Engineer: A phenylalanine stands out from one helix of this site, lying between both helices of our 65-residue minibinder. The target is a C-type lectin domain-containing protein from Mytilus, possibly just one domain of it.

The target sequence is: MKLFILLVFVMAADALDSCYTNQERKNIAELQNHILAFTKSVNTLKTGLKSKHTVWNGGCKKGWKPFRDHCYHLVQDKKTWFESERFCKKEGSSLVNVDDIDENNWLQSQFKVVSIFWLGITDGDLKHWINAVDYAPTKYFHWASGEPGNVGENCGMLQTTDGKWHDFPCGTQYHPFVCKKDVR

The starting binder is: MTEEDKIFPEVVERFHRLSKLKKKAKKTGSEELAEIYRELFKQYAEATKEFYKLDAEVEQERRRQ

Analyst: That residue is the target's Phe38. The binder also reaches a patch around target Phe82 and a loop around target Asp123. Every structure and binding outcome here comes from a model, and none from measurement.

Engineer: The first step is Y37L with F41Y, in the binder's second helix. Tyr37 hydrogen-bonds to the target's Gly124 backbone and touches its Leu126, while Phe41 rests on target Gly124, Ile130 and Tyr135.

Analyst: Computed binding goes down sharply, and no reliable pose emerges. Leucine cannot make that hydrogen bond, and the added hydroxyl at 41 may crowd a largely nonpolar contact. Either could be responsible.

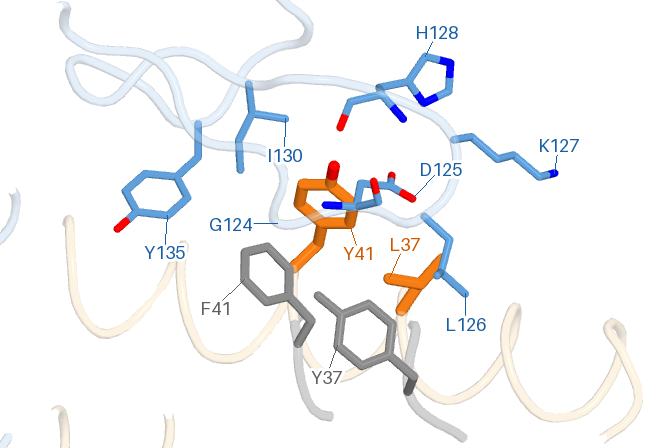
Y37L and F41Y overlaid on the earlier pose near target Gly124, Leu126 and Tyr135, with old side chains gray, new ones orange and target residues blue. Dashes in these pictures mark polar contacts in a single prediction; the description keeps to bonds found in a majority of the models.

Engineer: What about E10W and A47Y? Glu10, in the first helix, grazes target Phe38 and Ser41. Ala47, in the second, sits against target Phe38 and Thr39.

Analyst: The pair ranks far worse, with no dependable placement. Two large rings may be more than the space around target Phe38 can hold.

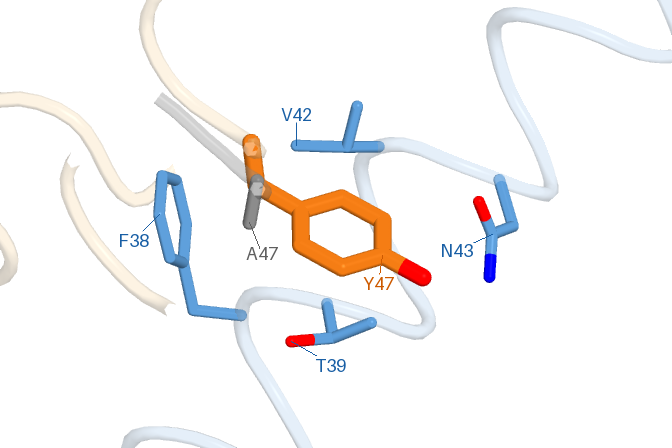
A47Y overlaid on the earlier pose beside target Phe38 and Thr39.

Engineer: Next come I7L and E59V. Ile7 lies against target Phe38, Ser41 and Leu45, and Glu59, near the binder's tail, touches target Lys90.

Analyst: Computed binding is essentially unchanged, so the start remains the current lead. Both new residues keep the same partners. Leucine seems an adequate substitute at 7, and the charge at 59 looks dispensable.

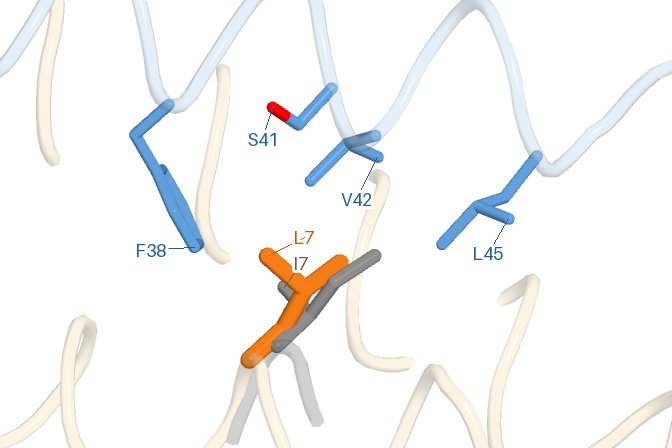
I7L beside target Phe38, Ser41 and Leu45.

Engineer: And E4W with A34E? Glu4 leans on target Leu45, and Ala34 only brushes target Leu126.

Analyst: This is predicted to bind far worse, and its pose is uncertain. Tryptophan may be too bulky, or the new glutamate may be unwelcome near a loop rich in aspartate.

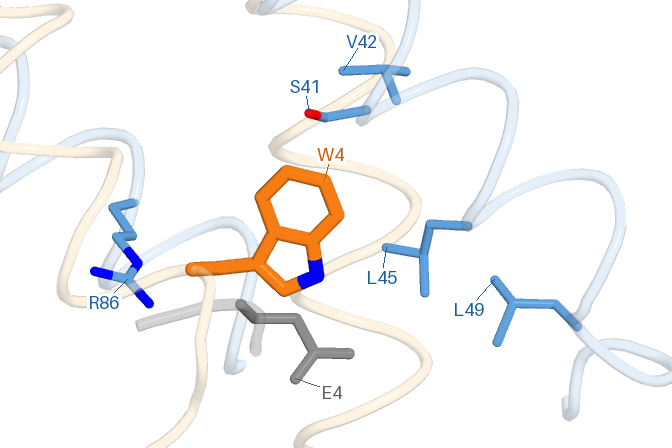
E4W near target Val42, Leu45 and Leu49.

Engineer: Take K23Q and T48F. Lys23 hardly reaches target Gly152, and Thr48 makes faint contact with target Phe38 and Tyr135.

Analyst: The variant is far inferior by the score. Gln23 settles on target Val151 and Gly152, and Phe48 on target Phe82, but binder Arg14 loses its hydrogen bond to target His34 and binder Ile7 leaves target Leu45. Perhaps the added ring disturbs the fit of the first helix.

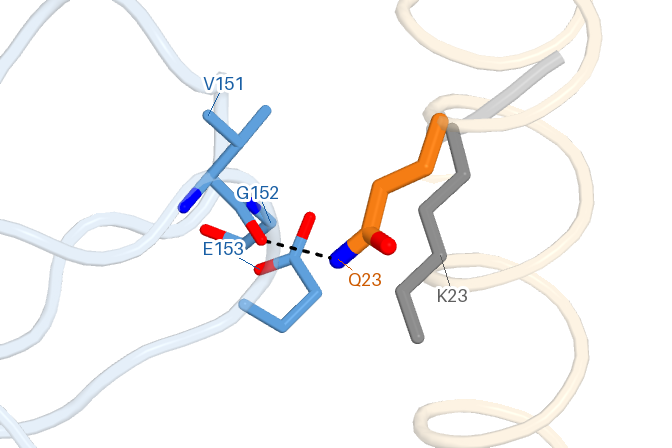
K23Q beside target Val151, Gly152 and Glu153.

Engineer: Now R14N and K22R, both in the first helix. Arg14 hydrogen-bonds to the target's His34 backbone and covers its Ile35 and Phe38. Lys22 forms a salt bridge with target Asp123, hydrogen-bonds to that residue's backbone and to target Asn154, and touches target Leu126.

Analyst: Computed binding goes up, making this the current lead. Asn14 touches only target His34. Arg22 keeps the salt bridge and hydrogen-bonds to the backbones of target Asp123, Asp125 and Gly152. Its guanidinium group can reach several oxygens at once, which plausibly suits this loop, though the two swaps cannot be separated.

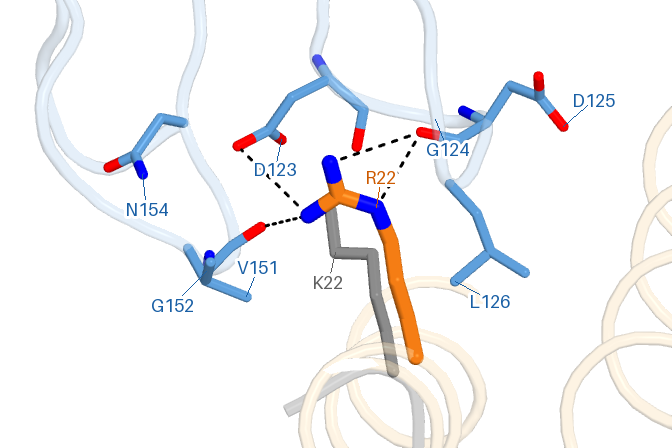
K22R among target Asp123, Asp125, Gly152 and Asn154.

Engineer: How do E57L and V58A fare? Near the end of the second helix, Glu57 hydrogen-bonds to target Ser51, and Val58 contacts target Leu49.

Analyst: They rank better and join the current lead. Leu57 merely skims the target loop from Leu49 to Lys52, and Ala58 has no lasting contact, so the contacts don't explain the gain. Both residues favor helices, which might steady this end.

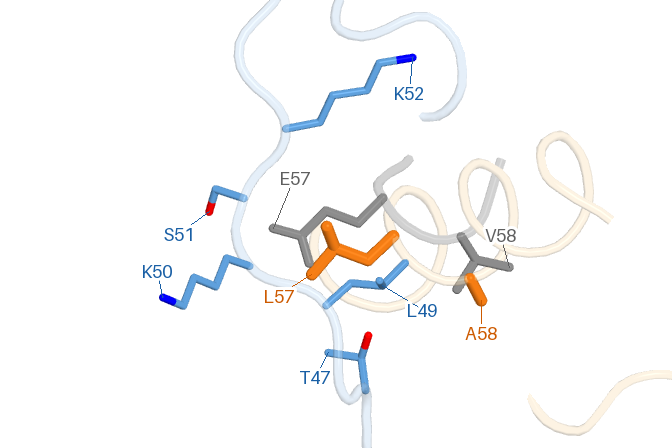
E57L and V58A near target Leu49, Ser51 and Lys52.

Engineer: Then there are R17K and D55Y. In the current lead, Arg17 lies along target Leu31 and His34, and Asp55 forms a salt bridge with target Arg86.

Analyst: Together they are expected to hurt badly, and the binder has no trustworthy pose. Trading a charge pair for a bulky neutral ring is the more obvious suspect, but lysine's shorter reach could also matter.

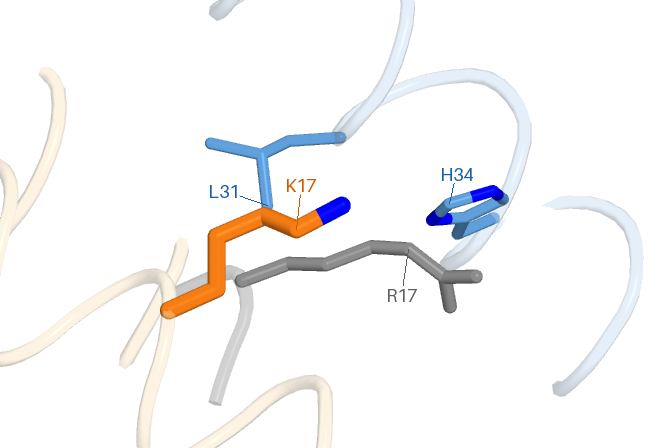
R17K beside target Leu31 and His34.

Engineer: What happens with E3K and H16A? Glu3, at the binder's beginning, scarcely meets target Leu45. His16 now hydrogen-bonds to target Glu153.

Analyst: The design is predicted to bind better, and both swaps enter the current lead. Lys3 rests on target Leu45, probably through its long hydrocarbon stem. Ala16 nearly loses touch with target Glu153, while neighboring binder Phe15 gains contact with target Cys170. The histidine's hydrogen bond appears expendable.

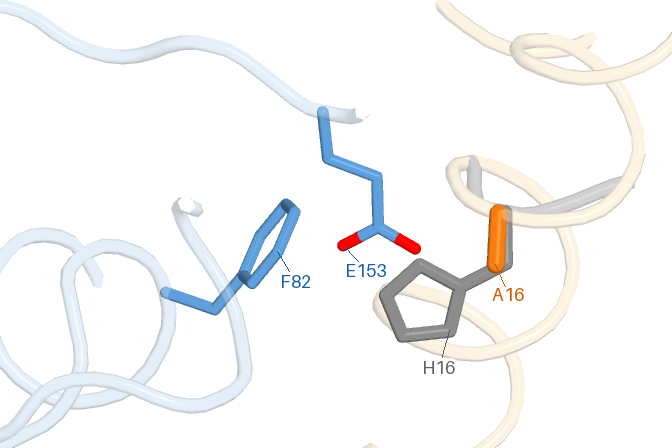
H16A near target Phe82 and Glu153.

Engineer: Consider F8K with A47L. Phe8 nestles against target Phe82, Glu83 and Arg86, and Ala47 against target Phe38.

Analyst: Computed binding goes down steeply, and the binder shifts position. Leu47 reaches target Ile35, Phe38 and Thr39, but Lys8 leaves its patch and just grazes target Lys89. Binder Asp5 also loses its salt bridge to target Arg86. Losing the aromatic anchor, adding bulk at 47, or both could drive the shift.

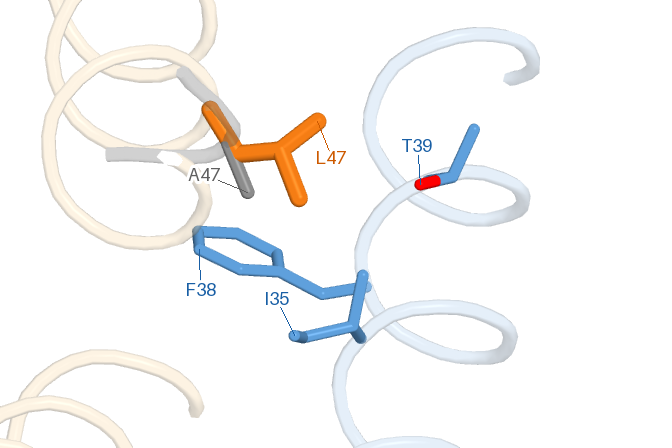
A47L beside target Ile35, Phe38 and Thr39, with the old binder overlaid on the new pose.

Engineer: And A34K with A45V? Ala34 is at the fringe of target Leu126, and Ala45 touches target Tyr135.

Analyst: It ranks about level, and neither is kept. Lys34 now rests on target Leu126 and Val45 stays on target Tyr135, but binder Phe41 loses that tyrosine. Small gains and losses may cancel.

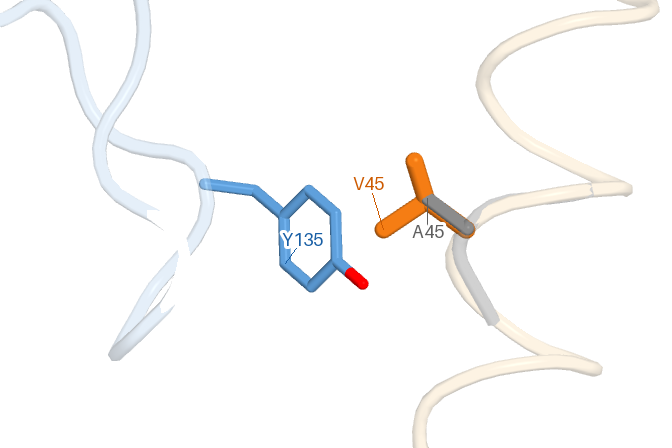
A45V beside target Tyr135.

Engineer: The next step pairs Y44A with L57G. Tyr44 presses on target Phe38, and Leu57 now sits against target Ser51.

Analyst: By the score it is much inferior, and the model cannot place it with confidence. Alanine removes an aromatic contact at the center of the site, and glycine tends to loosen helices. Both probably contribute.

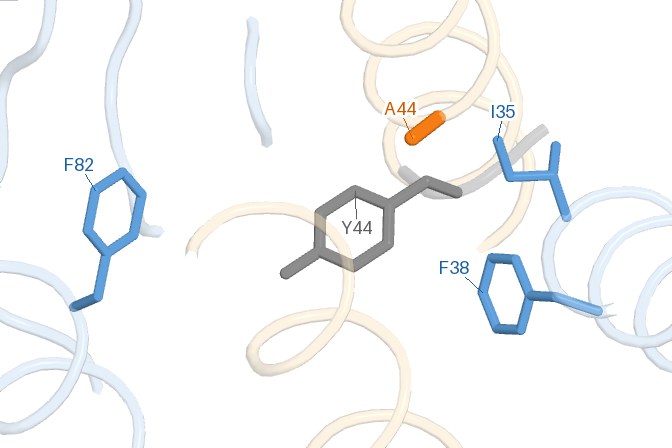
Y44A near target Ile35, Phe38 and Phe82.

Engineer: What of E4L and R17M? Glu4 touches target Leu45, and Arg17 touches target Leu31 and His34.

Analyst: They rank worse. Both keep those partners and Met17 adds target Glu30, yet binder Glu10 loses a hydrogen bond to target Ser41, and binder Phe51 leaves target Val42 and Leu45. Greasier side chains seem to offer little here, and methionine lacks arginine's attraction to the nearby glutamate.

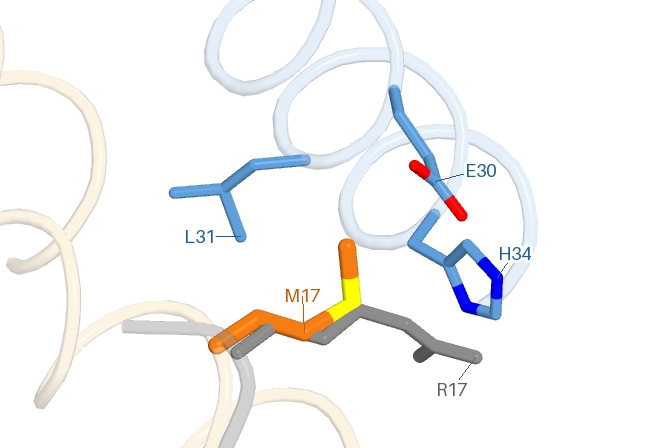
R17M beside target Glu30, Leu31 and His34.

Engineer: Now R22E and R38A. Arg22 holds target Asp123 by a salt bridge and a backbone hydrogen bond. The binder's own Arg38 sits near a like charge, target Lys127.

Analyst: The variant is predicted to bind much worse, with no settled pose. Glutamate at 22 would face an aspartate and could not donate the hydrogen bond. That likely outweighs any relief from removing the repulsion at 38.

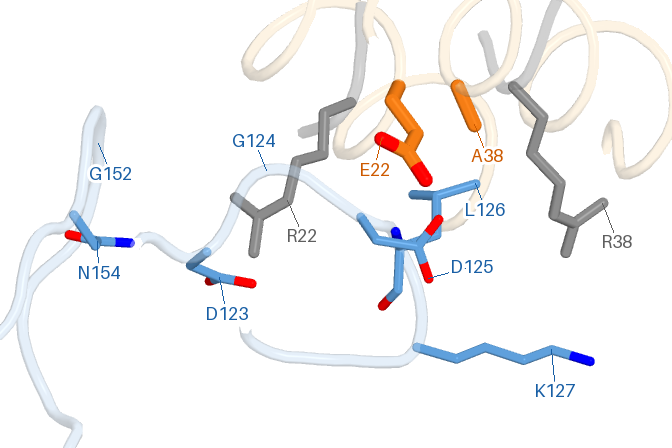
R22E and R38A overlaid on the earlier pose near target Asp123, Asp125 and Lys127.

Engineer: How about K24P and Q43V? The binder's Lys24 forms a salt bridge with the target's Glu24, and Gln43 lightly meets target Ile35.

Analyst: This ranks far worse, and no convincing complex forms. Proline removes the charge pair and probably distorts the first helix, while valine is a weaker helix former than glutamine.

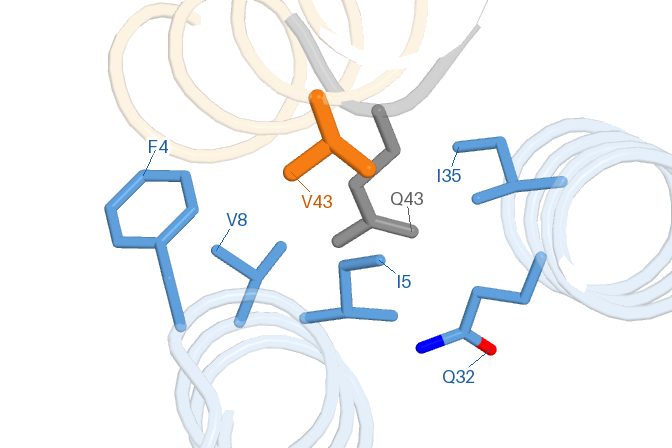
Q43V near target Gln32 and Ile35.

Engineer: And K3E with L40P? Lys3 lies on target Leu45, and Leu40, in the second helix, fits against target Leu31, Gln32 and Ile35.

Analyst: Computed binding goes down. Glu3 has only a faint hold on target Leu45, as it did originally. Pro40 just brushes target Gln32 and Ile35, and binder Leu21 loses target Leu31. Weaker hydrophobic packing and a strained helix are plausible causes.

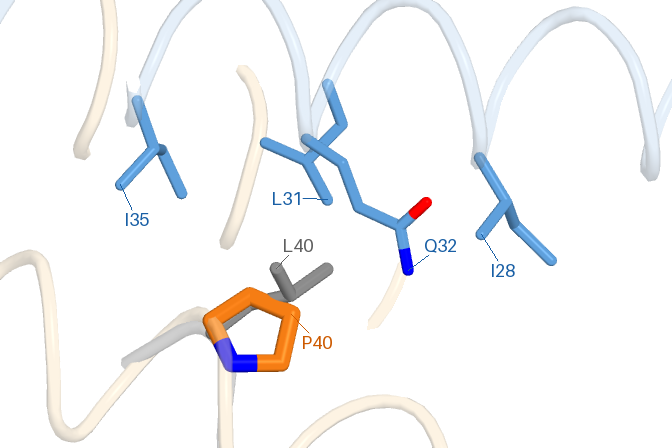
L40P beside target Leu31, Gln32 and Ile35.

Engineer: What about F8R and K49I? Phe8 occupies the patch of target Phe82, Glu83 and Arg86, and Lys49 lies across target Tyr135.

Analyst: These are expected to hurt greatly, and the pose is unresolved. As with lysine earlier, a positive charge replaces a ring next to target Arg86. That suggests Phe8 matters, although a second swap accompanies it both times.

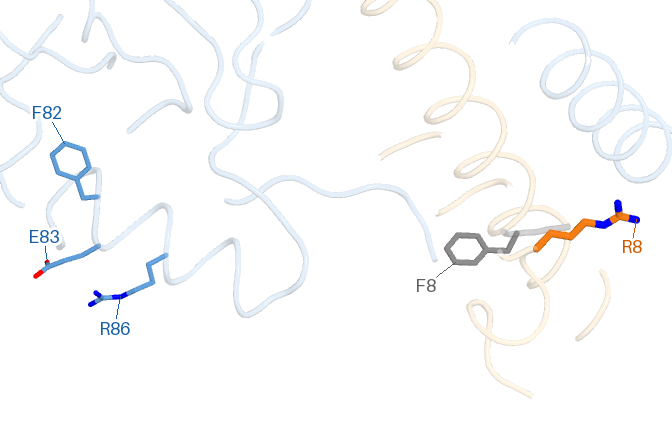
F8R beside target Phe82, Glu83 and Arg86.

Engineer: Which design is best overall?

Analyst: The current lead, carrying E3K, R14N, H16A, K22R, E57L and V58A. It ranks far better than the start, and its predicted interface is confident.

Its sequence is: MTKEDKIFPEVVENFARLSKLRKKAKKTGSEELAEIYRELFKQYAEATKEFYKLDALAEQERRRQ

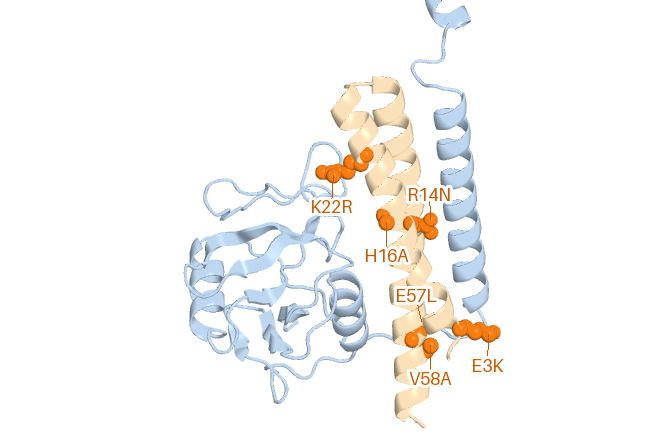
The whole final complex, with the target pale blue, the binder pale orange and side chains that differ from the start as orange spheres.

Engineer: So what does this target want from a binder?

Analyst: The predictions favor a hydrophobic center. Binder Ile7, Val11, Tyr44 and a small Ala47 surround target Phe38. Phe8 and Phe15 meet target Phe82, Leu18 and Leu40 cover target Leu31 and Ile35, and Tyr37 and Phe41 lie on the loop at target Gly124, with the tyrosine supplying a hydrogen bond.

Around that center they favor complementary charges: binder Arg22 for target Asp123, Lys24 for target Glu24, and Asp5 and Asp55 for target Arg86. Lys3 and Arg17 seem to suit the edges, while Leu57 and Ala58 may support the helix.

They disfavor an acid at binder position 22, a positive charge at 8, extra bulk at 47 or 48, loss of the ring at 44, and proline or glycine in the helices. Because the swaps all come in pairs, each single-position preference remains an inference.